# Nanobody mutations at a tryptophan-containing site on YoeB

A tryptophan on a helix, next to the N-terminal strand, marked the site that this nanobody (VHH) was modelled to occupy on the bacterial endoribonuclease YoeB. All structures and effects described here were predicted, and none was measured.

Target sequence: MKIVWDENAWDDYVWWQGQDRKILRRINALIQDIARNGNEGIGKPEPLKHGFQGYWSRRINDEHRLVYRTTGDEIRVAQCRYHYGR

Starting nanobody, numbered sequentially rather than by an antibody scheme: EVQLVESGGGLVQPGGSLRLSCAASGFTFSSYGMSWVRQAPGKGLEWIGNISSKGTLNYNPSLKSLVTISRDNSKNTLYLQMNSLRAEDTATYYCARENLTVEIYPNGFLLWYDYWGQGTTVTVSS

Computed backbone of the complex, before any changes:
């Protein structure tokens, strides 16, 4: 299983490393859960629409979402800061 | 062959400044994000900060007032400027290339630097 970071998602991830390590740990836990359980699990998995079709979200907290899709043996991360579509 | 070579370390007095360089070769430098990481004697690795391929900067909050990261893509070189150095800044300083495709194993490792330099040693002492 591979994690493939969109460049903007990687920038979000590194931004969290410089801001709030607790949020970073939450993101890591969500990615681990996706690797084990796909689109079911913690963080209220929801399929997305409106230009994000094929993507899913998981809640990091009230303000922030992990936006991803799974294809074959890859988890492709599109964003991990803010809500999708922003 | 990918190579990263740090330089500019040495002995410096407390309160002093130092600029470290990381010369990159064997890859398209401008396409990769780069990080600085340090290791004090007998301690674990401490992330200092990064600069993305697009020039976006992030810093460890505890070091942000002391350091500035920059890159020169025309010279394939990454820089770390350090100011107001203290004895606790004594460490070996490494540059590392960020890898956006990371293998996940059950042990939970999510972040991967695929190439590291040999390091340059900074000693802050009277």
């Amino acid at each position: 299983m591979k994690i493939v970071w969109d460049e903007n998602a990687w920038d979000d991830y590194v931004w969290w490393q410089g801001q709030d390590r607790k949020i970073l740990r939450r993101i890591n836990a969500l990615i681990q859960d996706i690797a084990r359980n796909g689109n079911e699990g913690i963080g209220k998995p929801e399929p997305l629409k409106h230009g994000f079709q094929g993507y899913w979200s998981r809640r990091i907290n009230d303000e922030h979402r992990l936006v991803y899709r799974t294809t074959g043996d890859e988890i492709r991360v599109a964003q991990c800061r803010y809500h999708y579509g922003r | 062959e990918v190579q990263l070579v740090e330089s500019g370390g040495g002995l410096v007095q407390p309160g002093g400044s130092l600029r470290l360089s990381c010369a990159a070769s064997g890859f398209t430098f401008s396409s990769y994000g780069m990080s600085w990481v340090r290791q004090a004697p007998g301690k674990g690795l401490e992330w200092i900060g990064n600069i993305s391929s697009k020039g976006t900067l992030n810093y460890n909050p505890s070091l942000k007032s002391l350091v500035t990261i920059s890159r020169d893509n025309s010279k394939n070189t990454l820089y770390l400027q350090m100011n107001s150095l203290r004895a606790e800044d004594t460490a070996t300083y490494y540059c590392a290339r960020e890898n956006l495709t990371v293998e996940i194993y059950p042990n939970g490792f999510l972040l991967w630097y695929d190439y590291w330099g040999q390091g340059t040693t900074v000693t802050v002492s009277s």

That tryptophan, target W10, met E98 and L100 of the binder's CDR3. The same loop ran along the target's strand, where binder L100, V102 and I104 made backbone hydrogen bonds with target W5, I3 and M1, respectively. CDR2 and framework residues covered the helix from target E7 to G18. Each mutant was made from, and compared with, the best design so far, called the reference.

## T101I

T101I in CDR3 was expected to help, and the mutant became the reference. Threonine had rested against target K2, whereas isoleucine lay against target V4. Isoleucine keeps the β-branching that suits an extended backbone but has no hydroxyl, which probably made it a better neighbour for valine.

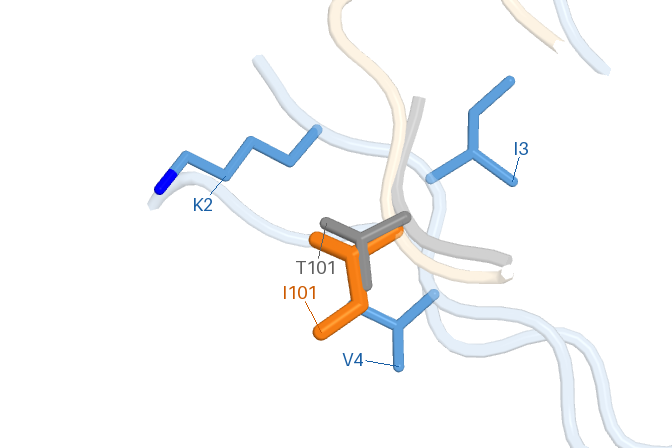
T101I, with the old side chain in gray, the new one in orange and target K2, I3 and V4 in blue. Dashes in these pictures mark polar contacts in a single prediction; the text follows the consensus of the predictions, so the two can differ.

## W112P

The predicted effect of W112P in CDR3 was negative. The tryptophan had contacted target I3, W5, W10 and Y13, bridging strand and helix. The mutant could not be placed reliably, but proline's small ring presumably could not cover this broad, largely aromatic surface.

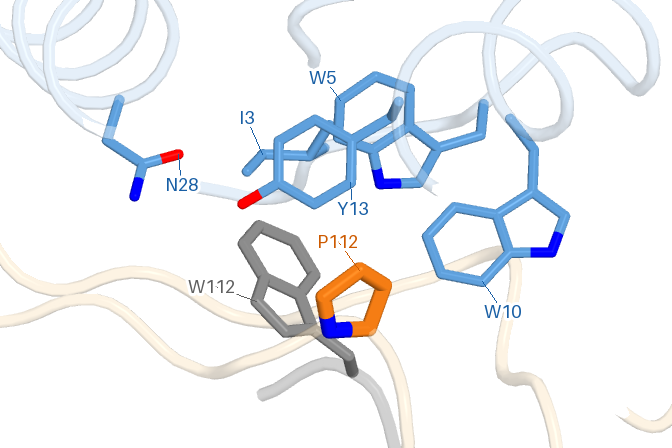
W112P beside target I3, W5, W10 and Y13.

## W112T

W112T was also expected to hurt, and W112 was retained. No dependable binding geometry emerged. Threonine lacks proline's backbone restrictions, so the two results together pointed to loss of the large indole ring as the likely cause.

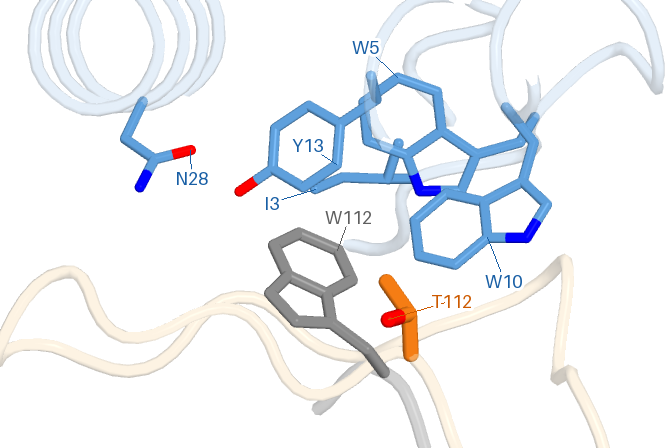
W112T beside target I3, W5, W10 and Y13.

## L100K

L100K in CDR3 had a negative predicted effect. Leucine had nestled against target W5, E7 and W10 while its backbone bonded to W5. The mutant's placement was uncertain. Although lysine could in principle pair with target E7, burying a charge beside two tryptophans probably cost more than it offered.

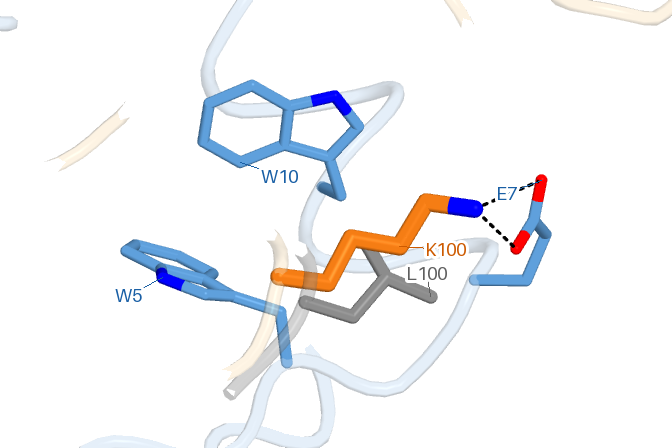
L100K with target W5, E7 and W10.

## I101L+V102F

The CDR3 pair I101L+V102F was expected to hurt greatly. Binder I101 had touched target V4, and V102 had met target I3 through both packing and a backbone hydrogen bond. The mutant gave no reliable complex. Losing two β-branched residues or adding a bulky ring may have disturbed the strand pairing, but neither mutation was tested alone.

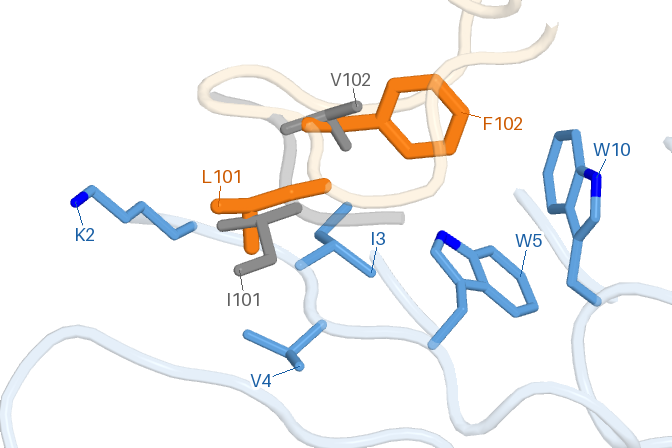
I101L+V102F with target K2, I3, V4, W5 and W10.

## L100P

For L100P, the predicted effect was strongly negative, and the binding mode was unresolved. Proline lacks both leucine's reach and a backbone NH. It may therefore have compromised the packing against target W5, E7 and W10 as well as the pairing with the strand.

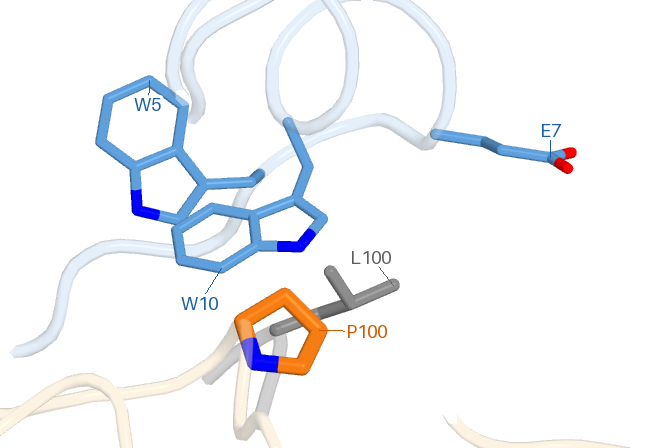
L100P with target W5, E7 and W10.

## K54L

K54L in CDR2 was expected to hurt. The lysine had formed a salt bridge with target E7 in the starting design but only grazed target N8 in the reference, and the mutant could not be positioned with confidence. Direct contacts explained little, though a positive charge may have suited this acidic stretch of the target.

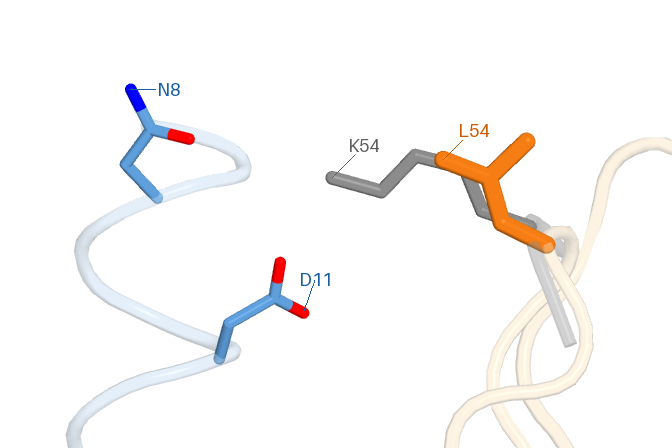
K54L near target N8 and D11.

## N58F

The predicted effect of N58F, also in CDR2, was negative. Asparagine had lain against target V14 in the reference, and the mutant's contacts could not be established. Although valine is a hydrophobic partner, a phenyl ring may have been too large for the space beside the helix.

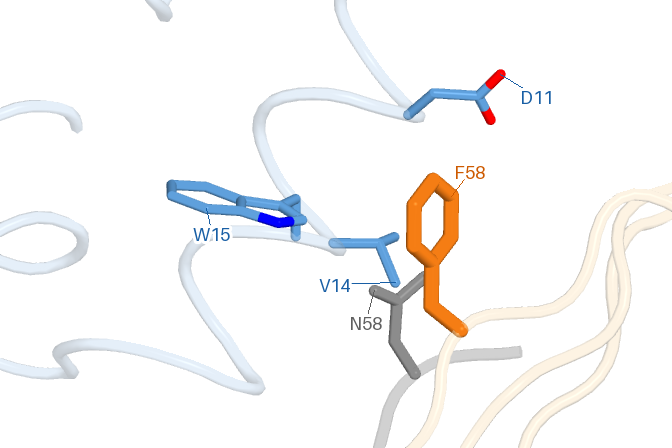
N58F near target D11, V14 and W15.

## L100N+P106G

L100N+P106G in CDR3 was expected to hurt considerably and yielded no trustworthy arrangement. A polar amide replaced the leucine beside target W5 and W10, while glycine probably loosened the loop at a position with no consistent target contact. The earlier L100 mutants made L100N a plausible cause, but the two contributions were not separated.

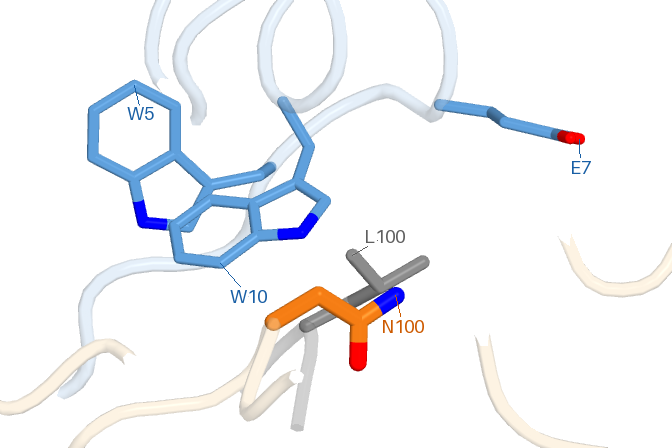
L100N with target W5, E7 and W10.

## N58D+N107F

A large negative effect was predicted for N58D+N107F. Binder N58 had touched target V14, whereas N107 in CDR3 had no regular partner. With no reliable model of the complex, the cause remained open: a charge next to valine, an exposed aromatic ring, or both.

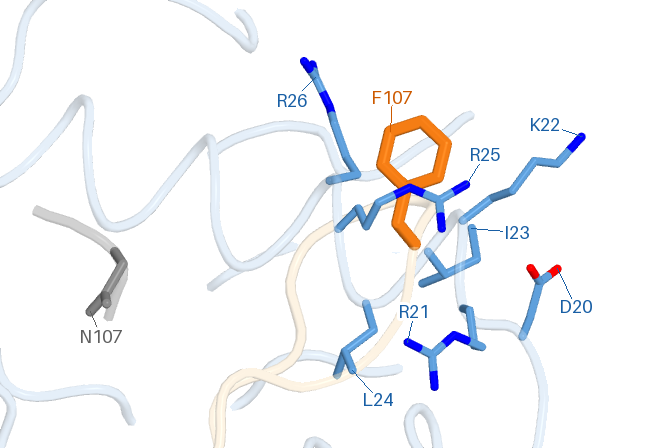
N107F, with the mutant laid onto the earlier design's pose, near target residues D20 to R26.

## L100E

L100E was expected to hurt severely, and the mutant had no well-defined position on the target. A carboxylate in leucine's place would face target W5 and W10 and could be repelled by target E7. This again suggested a need for a sizeable nonpolar side chain.

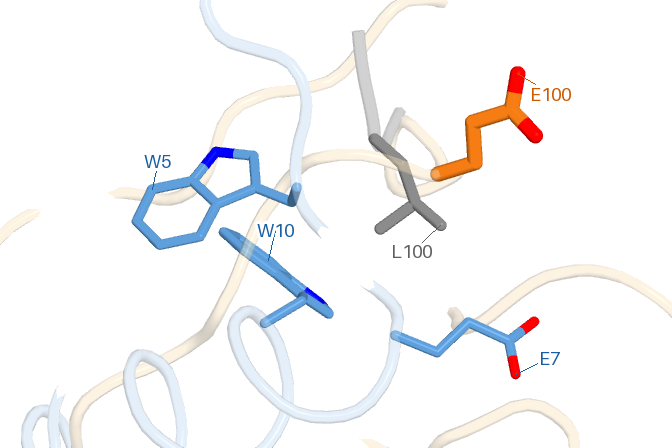
L100E, laid onto the earlier design's pose, with target W5, E7 and W10.

## N107D+F109L

The predicted effect of N107D+F109L in CDR3 was positive, and both mutations joined T101I in the reference. Neither position held a persistent target contact before or after, so contacts did not explain the gain. The added negative charge or the smaller hydrophobic side chain may have contributed, but neither was isolated.

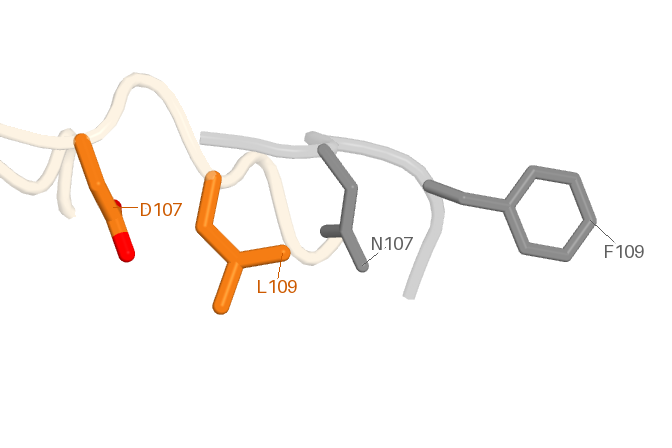
N107D+F109L, with the old binder laid onto the new pose and no target residue close enough to draw.

## G108A

G108A in CDR3 was expected to hurt, so glycine stayed. Its backbone had hydrogen-bonded to target Q32, whereas alanine made no lasting contact. Glycine can adopt backbone angles that are unfavorable for other residues, and the loop may have needed that freedom to reach Q32.

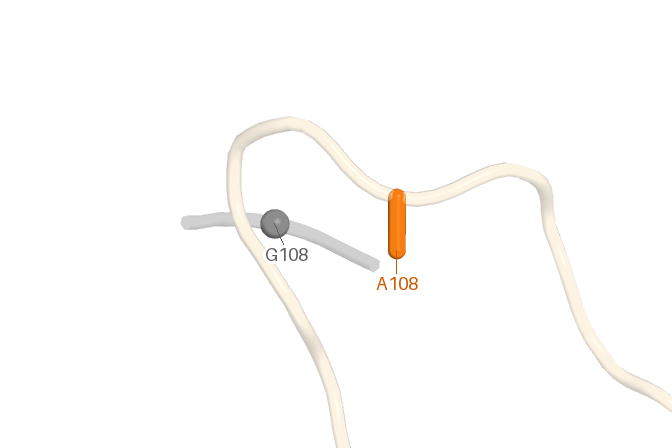
G108A, with the old binder laid onto the new pose and no target residue within drawing range.

## N99S

N99S in CDR3 was expected to help and was carried forward. Asparagine and serine each only brushed target W5, leaving the gain unexplained by contacts. The smaller side chain may have let the loop settle more easily between binder E98 and L100.

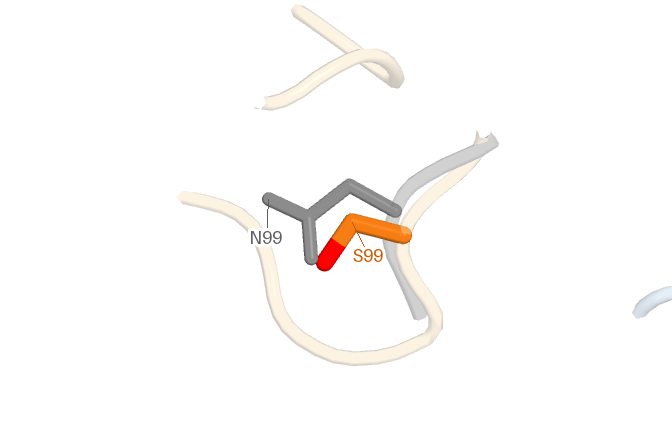
N99S, with no target residue close enough to draw.

## L100K with the updated reference

In this background, the predicted effect of L100K was strongly negative. Leucine had kept its backbone bond to target W5 and its packing against W5, E7 and W10, and the lysine mutant again lacked a reliable placement. The intervening mutations had apparently made this spot no more tolerant of charge.

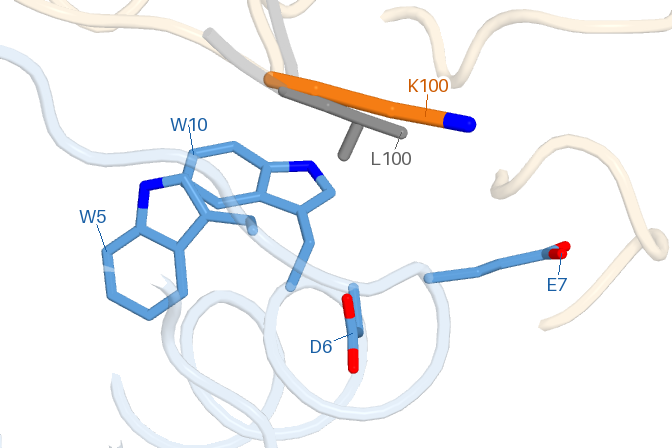
L100K with target W5, D6, E7 and W10.

## Y105E

Y105E in CDR3 had a positive predicted effect and was kept. Neither tyrosine nor glutamate consistently touched the target, but neighbouring contacts changed. Binder E103 gained a hydrogen bond to the backbone of target M1, and binder P106 gained a backbone hydrogen bond to target Q32 and packing against A35. Binder V102 lost its packing against target I3. The benefit was therefore probably indirect, through a shift in the loop.

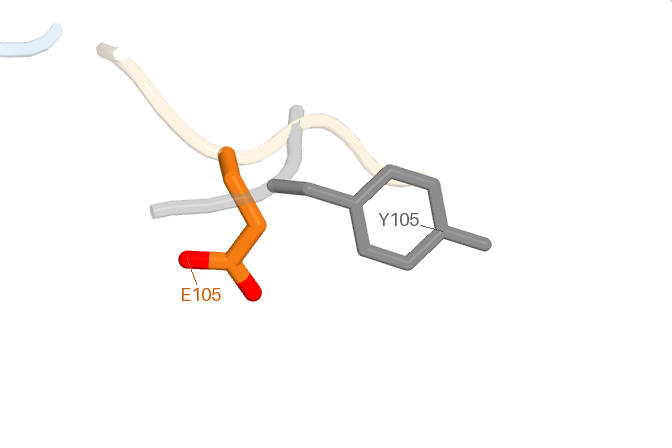
Y105E, with no target residue near enough to be shown.

## N99S+T101I+Y105E+N107D+F109L

The best design overall combined these five CDR3 mutations. Their joint predicted effect relative to the start was strongly positive, and the interface was modelled with confidence.

Final sequence: EVQLVESGGGLVQPGGSLRLSCAASGFTFSSYGMSWVRQAPGKGLEWIGNISSKGTLNYNPSLKSLVTISRDNSKNTLYLQMNSLRAEDTATYYCARESLIVEIEPDGLLLWYDYWGQGTTVTVSS

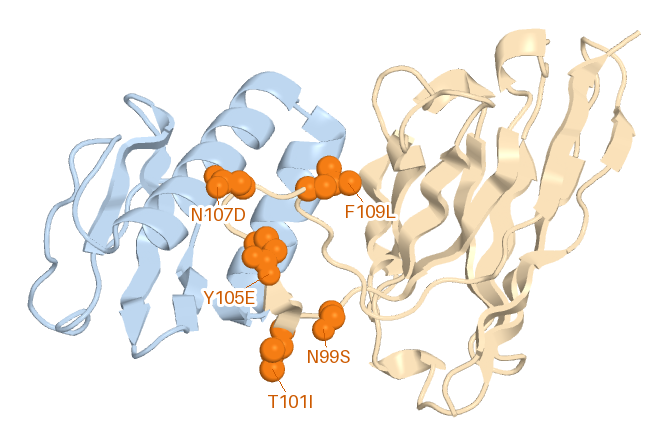
The final complex, with the target in pale blue, the binder in pale orange and side chains that differ from the start as orange spheres.

## What the predictions favored

The predictions favored an extended CDR3 whose backbone at positions 100, 102 and 104 paired with target W5, I3 and M1, with nonpolar, β-branched I101 against target K2 and V4. Around target W5 and W10, they favored leucine at binder position 100 and a large aromatic residue at 112. Binder E98, which was never varied, hydrogen-bonded to target W10.

Further along the loop, the backbones of binder P106 and G108 bonded to target Q32, and binder D107 formed a salt bridge with target R36 in the final model. Serine at 99 and glutamate at 105 were preferred despite little direct contact. Binder W47, N50, N58 and P61 covered the helix at target V14, Q17 and G18.

The changes to avoid in the binder were charged residues or proline at 100, small replacements for W112, alanine at 108, leucine at 54 and phenylalanine at 58. I101L+V102F, L100N+P106G and N58D+N107F were strongly disfavored as pairs.